# Reading an antibody interface on a helix-turn-helix regulator

The surface this binder covers is a patch of helices and connecting loops, where exposed backbone and charged side chains lie beside a few hydrophobic ones. It belongs to an HTH_3 transcriptional regulator from Gemmata massiliana, and the binder is an antibody Fv.

Target sequence: MSKKKRASPAVVEQLKAAITASGQSLNQLSAASGVHRGQLSRFMAGERDLTFASAGYICEALGVALDVPESLQLQSEQVEVDETEVKPTPKKKQKKK

Starting design: VH: EVQLVQSGAEVKKPGESLKISCKGSGYTFTLSGIHWVRQAPGQRLEWMGSIAVYRGRTAYNQKFKDRFVFSLDTSVSTAYLQISSLKAEDTAVYYCARLYEFYFDYWGQGTTVTVSS VL: DIQMTQSPSSVSASVGDRVTITCSASQGIEKFLNWYQQKPGKAPKLLIYHASKLQSGVPSRFSGSGSGTDFTLTISSLQPEDFATYYCQYADGSLSTFGGGTKLEIK

Predicted structure:
Amino acid sequence: MSKKKRASPAVVEQLKAAITASGQSLNQLSAASGVHRGQLSRFMAGERDLTFASAGYICEALGVALDVPESLQLQSEQVEVDETEVKPTPKKKQKKK
Amino acid sequence: EVQLVQSGAEVKKPGESLKISCKGSGYTFTLSGIHWVRQAPGQRLEWMGSIAVYRGRTAYNQKFKDRFVFSLDTSVSTAYLQISSLKAEDTAVYYCARLYEFYFDYWGQGTTVTVSS
Amino acid sequence: DIQMTQSPSSVSASVGDRVTITCSASQGIEKFLNWYQQKPGKAPKLLIYHASKLQSGVPSRFSGSGSGTDFTLTISSLQPEDFATYYCQYADGSLSTFGGGTKLEIK
């Protein structure tokens, strides 16, 4: 009996949904993210996954990020900074529910 | 179940305007794009343009840039197509369709528009 | 701009026949070619997406193939309910282009 294919992970389907909802062509998203169009094309067609770094660059271009629950966030002393190197991640929009 | 329900048929005279609605249900309206497609009597499907519900990004087929306006009301999960300065050649069936992963998985039932004097 | 050339514009066939419809893109579109069926007075219905993937509820006698610029829809054994007009389509996040359609008629 051959092994059944695992269902696509929710984060993968969520990223495909975000790409679709952006209203951008693959050329536009490639230019905005720096991810090669061929990688985007094969990802959207379900033929190949993205590297985690490429998924991150796409998320930056789309203005989305992982929603990290407060219970998992590290509490640390911080030097005051411009909120750019670090941050606590600007974590407001992509809440999981 | 996903549905796109369009407003009813319109009979108009040249020079008037109209606004077709397309109400989505059974899915998260803000996570999709709505595309508009025209079909004149006996003719092929003709893509008019799109509106991404997220950020309101629009794209228009150049043929439809002037008199055709797409808009949204997310509070009622509805997309709109407004046509102004109607001409006889605007007589057609107008469809809305939901974009999902670069294909149209659901279509509205179509809105028949007749423009005659 | 991407143009889709669909052929033939019409075909006459009998129940049980194998029917092949082709669609060519003016430039590479990878696998983002979809096929729709439209019956008179009805909205189009999705048959095949991403060149070869069968939509849920569509009979297995429908199949699609191709990538890049040349694509094919095949109906392996034509049934009475398959007489309709068929359209190919390229779509991405912002734009779409339809082929000219193929009217499939009963012989």
């Amino acid at each position: 009996m051959s092994k059944k294919k695992r269902a696509s992970p929710a984060v993968v389907e969520q990223l495909k949904a975000a790409i679709t909802a952006s209203g951008q062509s693959l050329n536009q998203l490639s230019a905005a993210s720096g991810v090669h169009r061929g990688q985007l094309s094969r990802f959207m067609a379900g033929e190949r996954d993205l590297t985690f770094a490429s998924a991150g660059y796409i998320c930056e271009a789309l203005g989305v990020a992982l929603d990290v629950p407060e219970s998992l966030q590290l509490q640390s002393e911080q030097v005051e900074v411009d909120e750019t190197e670090v941050k606590p991640t600007p974590k407001k929009k992509q809440k999981k529910k | 179940e996903v549905q796109l329900v369009q407003s009813g048929a319109e009979v108009k005279k040249p020079g008037e305007s109209l606004k077709i609605s397309c109400k989505g249900s059974g899915y998260t309206f803000t996570l999709s794009g709505i595309h508009w497609v025209r079909q004149a009597p006996g003719q092929r499907l003709e893509w008019m343009g799109s509106i991404a519900v997220y950020r309101g990004r629009t794209a228009y087929n150049q043929k439809f840039k002037d008199r055709f306006v797409f808009s949204l009301d997310t509070s009622v999960s509805t997309a709109y197509l407004q046509i102004s300065s109607l001409k006889a050649e605007d007589t057609a069936v107008y469809y809305c369709a939901r974009l999902y992963e670069f294909y149209f998985d659901y279509w509205g039932q179509g809105t028949t528009v007749t423009v005659s004097s | 701009d991407i143009q889709m050339t669909q052929s033939p514009s019409s075909v006459s066939a009998s129940v049980g026949d194998r029917v092949t419809i082709t669609c060519s893109a003016s430039q590479g579109i990878e696998k983002f070619l979809n096929w729709y069926q439209q019956k008179p007075g009805k909205a189009p219905k999705l048959l095949i997406y991403h060149a070869s993937k069968l939509q849920s509820g569509v009979p297995s006698r429908f199949s699609g193939s191709g990538s890049g610029t040349d694509f094919t829809l095949t109906i392996s054994s034509l049934q009475p309910e398959d007489f309709a007009t068929y359209y190919c389509q390229y779509a991405d996040g912002s734009l779409s282009t339809f082929g000219g359609g193929t009217k499939l008629e009963i012989k």

All structures and outcomes here come from computation, and none has been measured in an experiment. Binder residues carry the prefix VH or VL, and residues without a prefix belong to the target. Numbering runs sequentially along each chain instead of following an antibody scheme. Each variant is made from, and compared with, the working design, meaning the best one so far.

## CDR-L3, CDR-H2 and CDR-L1 at the target surface

What does VL G93Q do in CDR-L3? It is predicted to be strongly deleterious, and the starting design stays. VL G93 makes a backbone-to-backbone hydrogen bond with Q24 in a target loop, whereas the glutamine variant cannot be placed reliably on the target. Glycine may allow a close approach or a backbone shape that a residue with a side chain cannot.

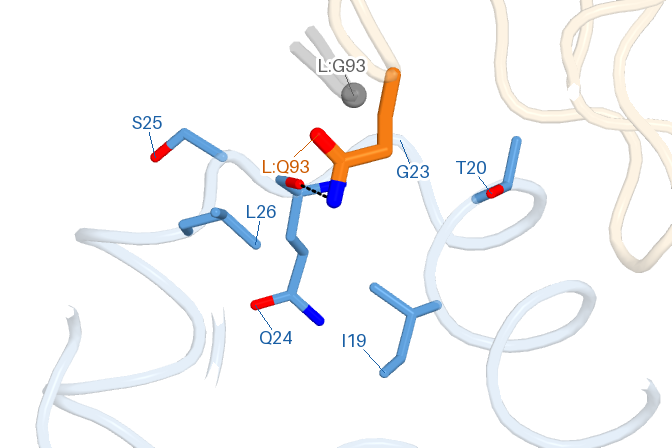
VL G93Q is shown near target G23, Q24 and S25, with the old side chain gray, the new one orange and target residues blue. Each close-up shows one of several predicted models, with close polar atoms joined by dashes; a bond that most other predictions lack is treated as absent in the text.

How do VH A52F, VH Y54G and VL E30D fare together? Predicted affinity rises, and all three enter the working design. VH A52 only grazes A21, S22 and G23, while the larger phenylalanine rests against A21 and G23. Glycine at VH 54 gives up the tyrosine's contact with A21. VL D30 keeps the salt bridge to R37 but no longer reaches S41, and VH F102 gains contact with T20. This variant alone cannot assign credit among the changes.

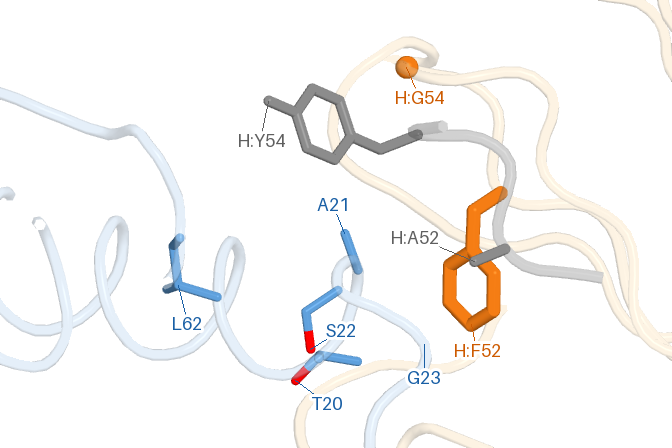
VH A52F and VH Y54G are shown with target T20, A21, S22, G23 and L62.

What if VL D30E alone restores the glutamate? The change is computed to be unfavorable, so aspartate stays. Both acids pair with R37, and the longer one also touches S41. Meanwhile T20 gains contact with VH F52 and loses it with VH F102. Aspartate is preferred in this setting, though the contacts do not show why.

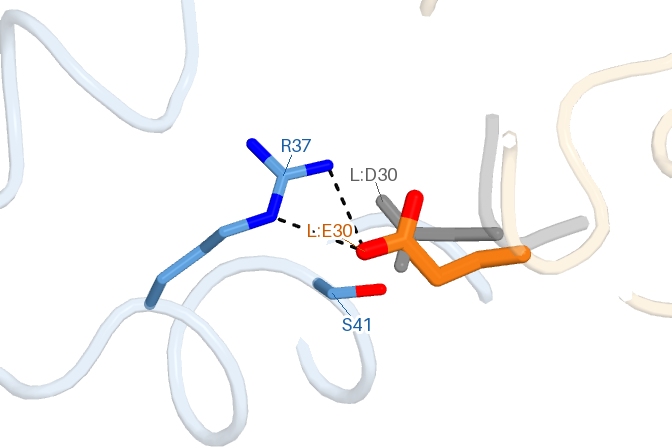
VL D30E is shown with target R37 and S41.

Does VH R57K, which exchanges one positive side chain for another, matter? It is predicted to be neutral, and arginine is retained. Here the arginine only brushes S22 and G23, and lysine makes no consistent contact, so there seems to be little to lose.

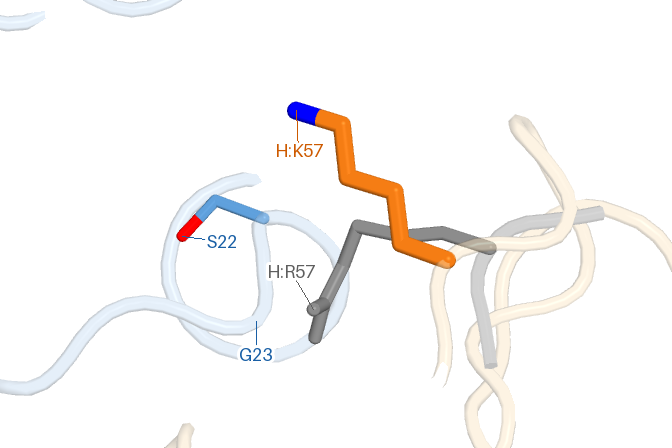
VH R57K is shown beside target S22 and G23.

What follows when VL F32L replaces a ring with a branched side chain? The change is predicted to stabilize the complex and is carried forward. Phenylalanine lies against L26, S41, M44 and A45, while leucine keeps just S41 and A45. However, VH F102 trades T20 for the hydrophobic I19, and VL D30 now touches and hydrogen bonds to S41. The smaller side chain may let its neighbors settle more closely against the helices.

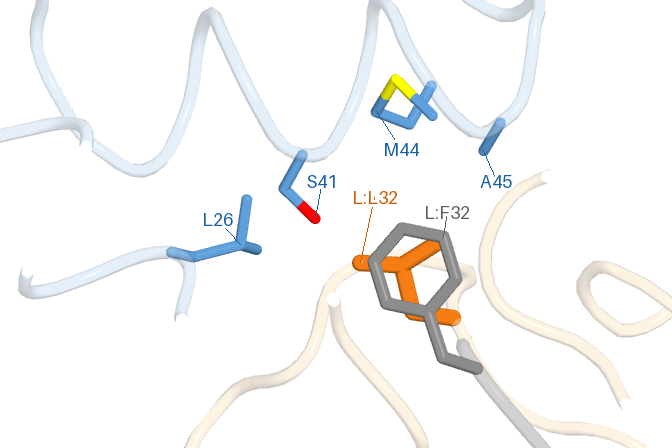
VL F32L is shown with target L26, S41, M44 and A45.

How does VH F52H affect the complex? Predicted affinity is higher, and histidine joins the working design. The phenylalanine by now contacts T20, A21 and G23, and histidine retains the latter two. A smaller, polar ring may better suit the exposed backbone at the end of this helix, although no new hydrogen bond appears at this step.

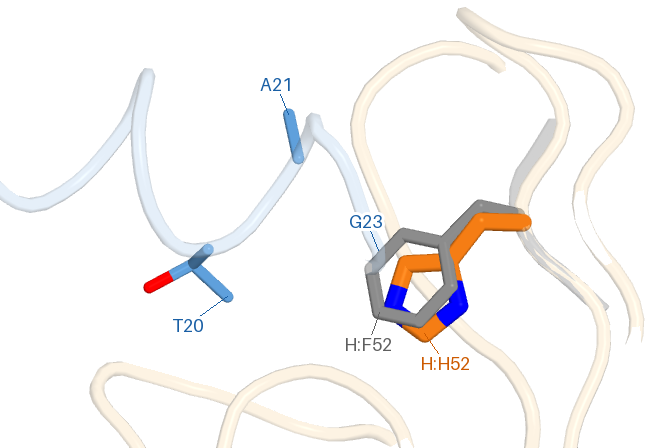
VH F52H is shown with target T20, A21 and G23.

## The S22 region and the S41 helix

With VL L32 and VH H52 in place, what does VH R57K do? Predicted affinity is essentially unchanged, and arginine again stays. It now hydrogen bonds to the S22 backbone and leans on Q24. Lysine instead lies against G23 and bonds to the G23 backbone and to Q28, while VH H52 loses contact with A21. One set of polar contacts appears to substitute for the other.

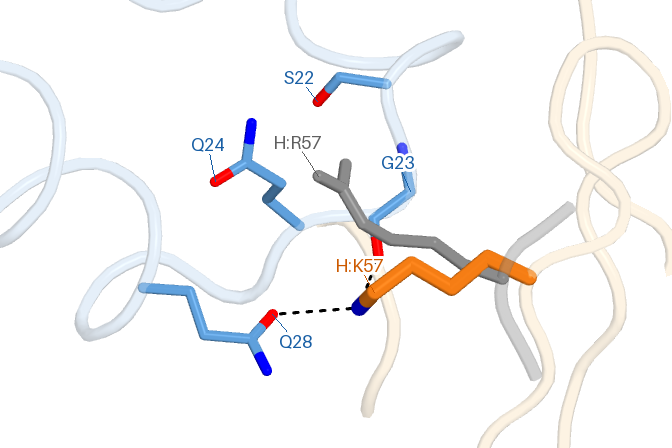
VH R57K is shown with target S22, G23, Q24 and Q28.

And how does VL D30E behave in this setting? This time it is predicted to be neutral, and it is not adopted. Both acids hydrogen bond to S41 and touch S41 and R42, though only aspartate forms a salt bridge with R42. Its earlier partner was R37, which suggests that the effect of side-chain length depends on how the surrounding interface sits.

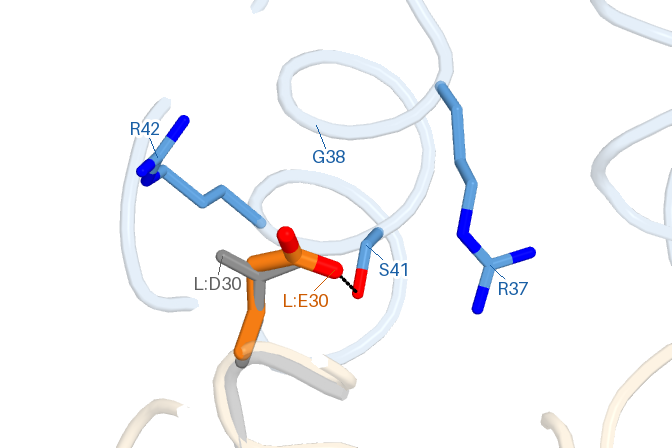
VL D30E is shown with target R37, G38, S41 and R42.

What comes of placing tyrosine against this helix with VL L32Y? Predicted affinity falls sharply, so leucine remains. Leucine nestles against L26, S41 and A45, but tyrosine yields no trustworthy arrangement of the complex. The likely difficulty is fitting a rigid ring and its hydroxyl into a shallow site.

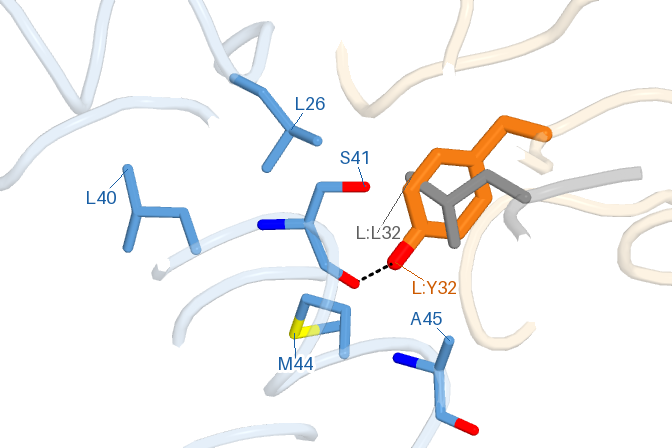
VL L32Y is shown with target L26, S41, M44 and A45.

What is the effect of reversing a charge with VH R55D? It is predicted to destabilize the complex and is dropped. Arginine donates a hydrogen bond to the L62 backbone, whereas aspartate finds no lasting contact. VH R57 gains a bond to the G23 backbone, apparently without making up the difference. A short acid is probably a poor replacement for a long donor reaching toward a carbonyl.

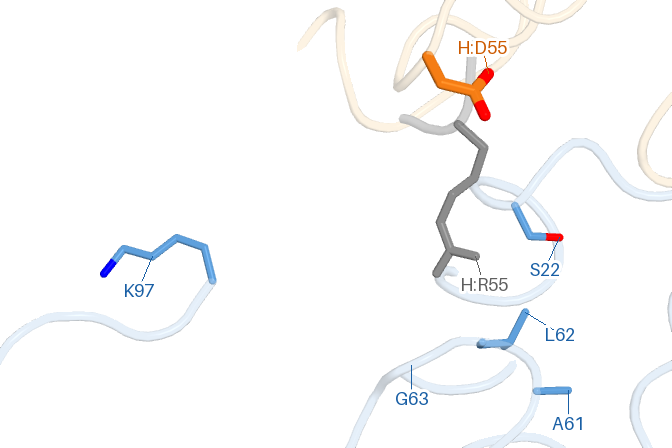
VH R55D is shown with target S22, A61, L62 and G63.

How does the original phenylalanine fare when VL L32F brings it back? The result is computed to be highly unfavorable, and leucine is kept. The ring adds M44 to leucine's contacts, but VH F102 loses I19. VL D30 also stops resting against S41 and R42, while gaining a salt bridge to R37. Together with the tyrosine result, this suggests that aromatic bulk here displaces neighbors, even as the ring itself touches more of the target.

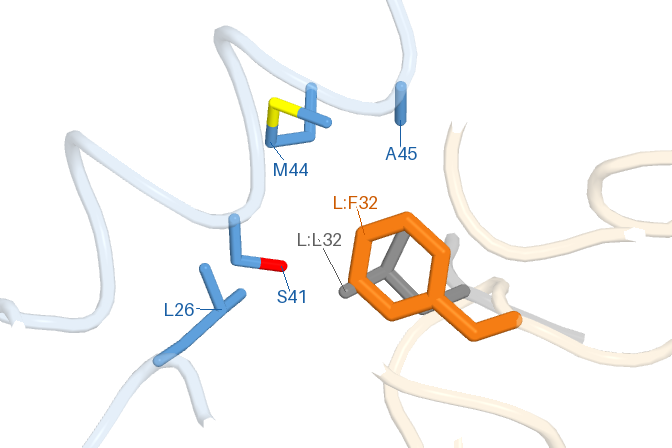
VL L32F is shown against target L26, S41, M44 and A45.

## CDR-L3 and CDR-H2 around the Q24 loop

What happens when VL G28Y, VL Y90F and VL G93N are combined? The set is predicted to be severely deleterious, and none of it is kept. Beforehand, VL G28 skims R37, VL Y90 hydrogen bonds to R37, and VL G93 bonds to the Q24 backbone. Afterward, the binder's position is too uncertain to read contacts. Losing VL G93 is a plausible cause, given the glutamine result, but the missing hydroxyl at VL 90 or the added bulk at VL 28 could contribute.

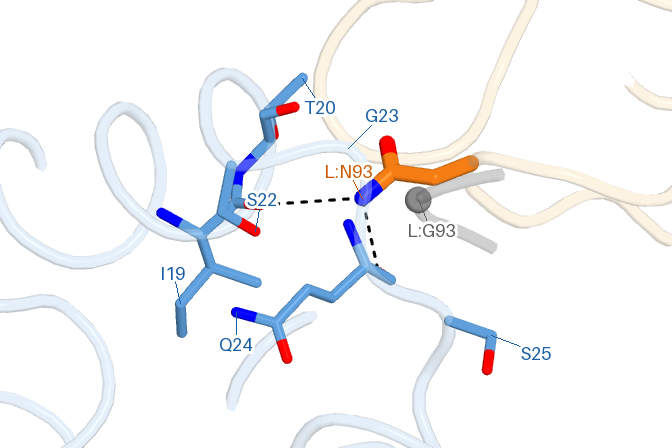
VL G93N is shown near target S22, G23, Q24 and S25.

What does VH G54Y do by returning tyrosine to CDR-H2? It is predicted to be beneficial and becomes part of the working design. Glycine has no stable contact, whereas tyrosine lies against S22 and hydrogen bonds to the L62 backbone. VH R55 gives up its own bond to L62, and VH H52 loses its packing against A21. In the starting design this tyrosine touched A21, so the intervening changes may have opened a more useful position for it. A change accepted within a group need not be valuable itself.

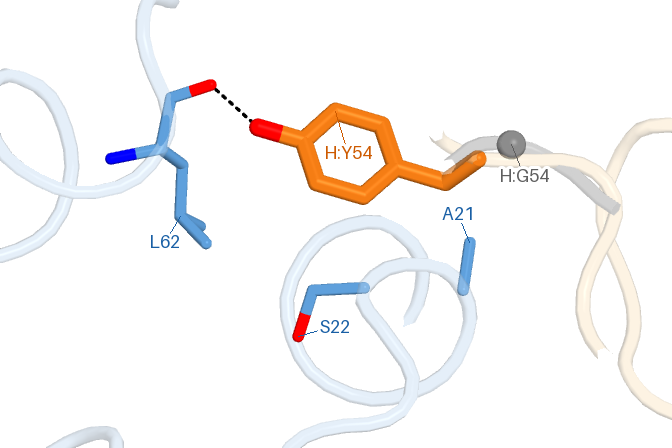
VH G54Y is shown with target A21, S22 and L62.

How does an aromatic residue in CDR-L3 fare with VL G93Y? Predicted affinity is far lower, and glycine stays. The working design has the backbone bond from VL G93 to Q24, while the variant has no dependable binding geometry. An amide and an aromatic side chain have now each given this result alone, which points to a need for glycine itself.

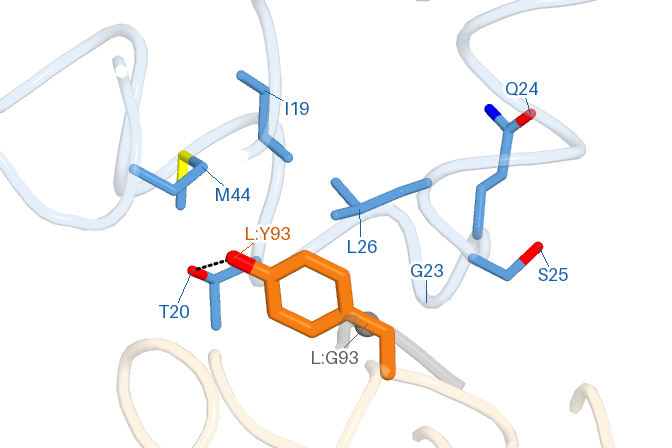
VL G93Y is shown with target G23, Q24, S25 and L26.

What about the broad ring introduced by VH R57W? It is predicted to destabilize the complex greatly and is rejected. Arginine bonds to the S22 backbone and stretches along G23 and Q24, but tryptophan makes only glancing contact with S22 and Q24. VH H52 also loses a bond to the T20 backbone, VH Y54 leaves S22, and VL S94 leaves Q24. Since lysine was tolerated earlier, the site seems to suit a slender, flexible, positive side chain.

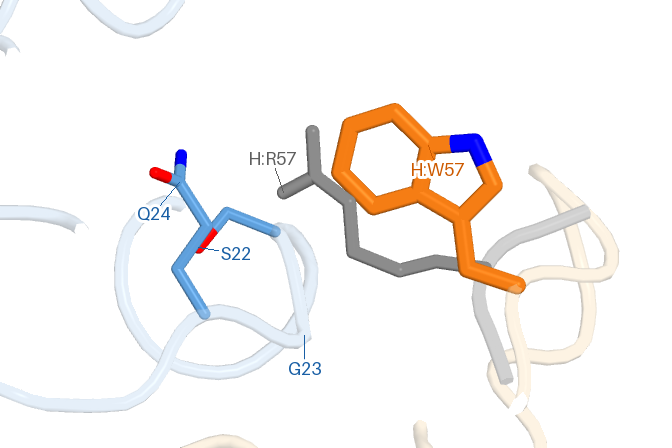
VH R57W is shown with target S22, G23 and Q24.

## The VL contacts at A45 and S25

Does VL H50L in CDR-L2 make a difference? The change is computed to be unfavorable, leaving histidine in place. Both side chains sit against A45, so the contacts do not explain the loss.

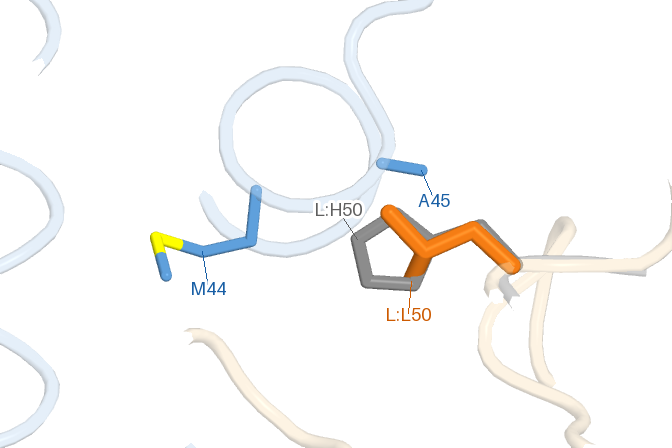
VL H50L is shown with target M44 and A45.

What is the joint effect of VH Y54K, VL D92E and VL L95V? Predicted affinity falls steeply, and the working design is unchanged. Lysine merely grazes A21, forfeiting the tyrosine's contacts with S22 and L62. VL E92 keeps the aspartate's contact with S25 and its bond to the L26 backbone, and adds packing against L26 and a salt bridge to R37. The shorter VL V95 no longer holds S25.

Elsewhere, VH H52 loses a bond to the A21 backbone, VL G93 loses its bond to Q24, and VL S94 no longer rests on Q24. The new salt bridge apparently cannot offset these losses, though no single change can be blamed.

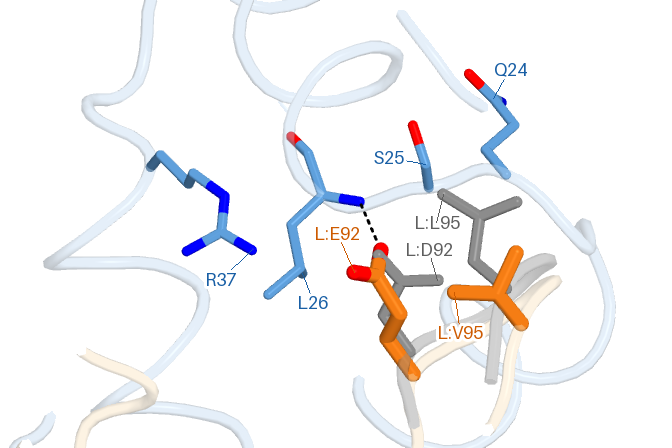
VL D92E and VL L95V are shown with target Q24, S25, L26 and R37.

What results when VL S94L swaps a hydroxyl for a hydrophobic group? It is predicted to be deleterious, so serine stays. Serine touches Q24 and hydrogen bonds to the S25 backbone. Leucine spreads over G23, Q24 and S25 but lacks that bond, and VH H52 loses its bond to the A21 backbone. On this polar loop, hydrogen bonding seems to matter more than coverage.

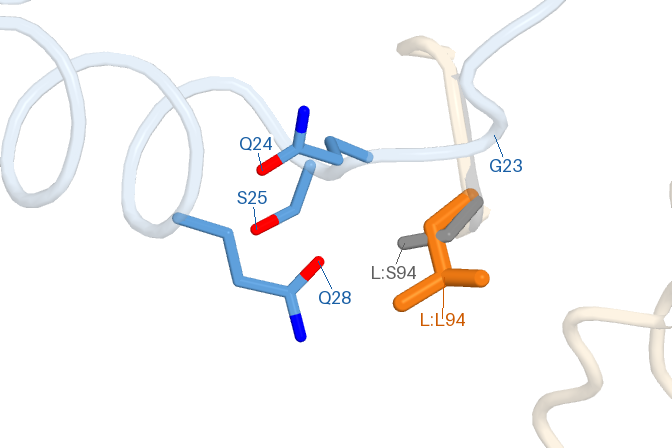
VL S94L is shown with target G23, Q24, S25 and Q28.

## The interface as a whole

The best design overall differs from the start by VH A52H, VL E30D and VL F32L, with VH Y54 removed and later restored. Its predicted affinity is much higher than that of the starting design, and its interface is modelled with confidence.

Final design: VH: EVQLVQSGAEVKKPGESLKISCKGSGYTFTLSGIHWVRQAPGQRLEWMGSIHVYRGRTAYNQKFKDRFVFSLDTSVSTAYLQISSLKAEDTAVYYCARLYEFYFDYWGQGTTVTVSS VL: DIQMTQSPSSVSASVGDRVTITCSASQGIDKLLNWYQQKPGKAPKLLIYHASKLQSGVPSRFSGSGSGTDFTLTISSLQPEDFATYYCQYADGSLSTFGGGTKLEIK

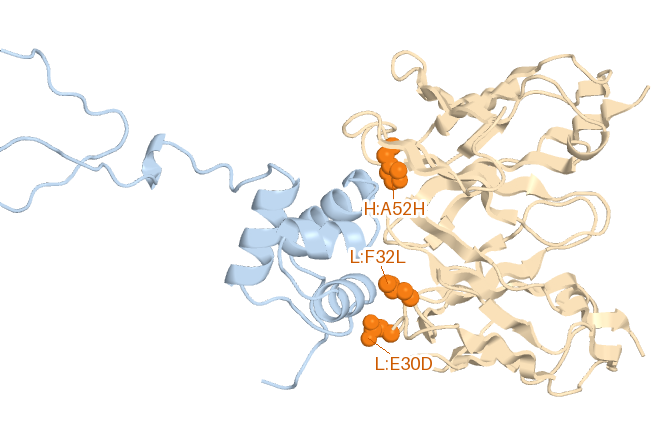
The whole final complex is shown with the target pale blue, the binder pale orange and the side chains that differ from the start as orange spheres.

The predictions favor a binder that hydrogen bonds to the target's backbone from T20 through L26. In CDR-L3, that means glycine at VL 93 and a small polar serine at VL 94, flanked by VL D92 and VL L95. In CDR-H2, they favor histidine at VH 52, tyrosine at VH 54 reaching to L62, and a flexible positive residue at VH 57. Arginine is preferred to aspartate at VH 55. VH L99, VH E101 and VH F102 also carry the interface, the last against I19, L26 and M44, but no variant tests alternatives to them.

Along the S41 helix, the predictions favor leucine at VL 32, histidine over leucine at VL 50, and aspartate at VL 30, where glutamate can match it in some settings. They argue against any side chain at VL 93, aromatic rings at VL 32, tryptophan at VH 57, and extra hydrophobic contact bought at the cost of hydrogen bonds to the target's backbone.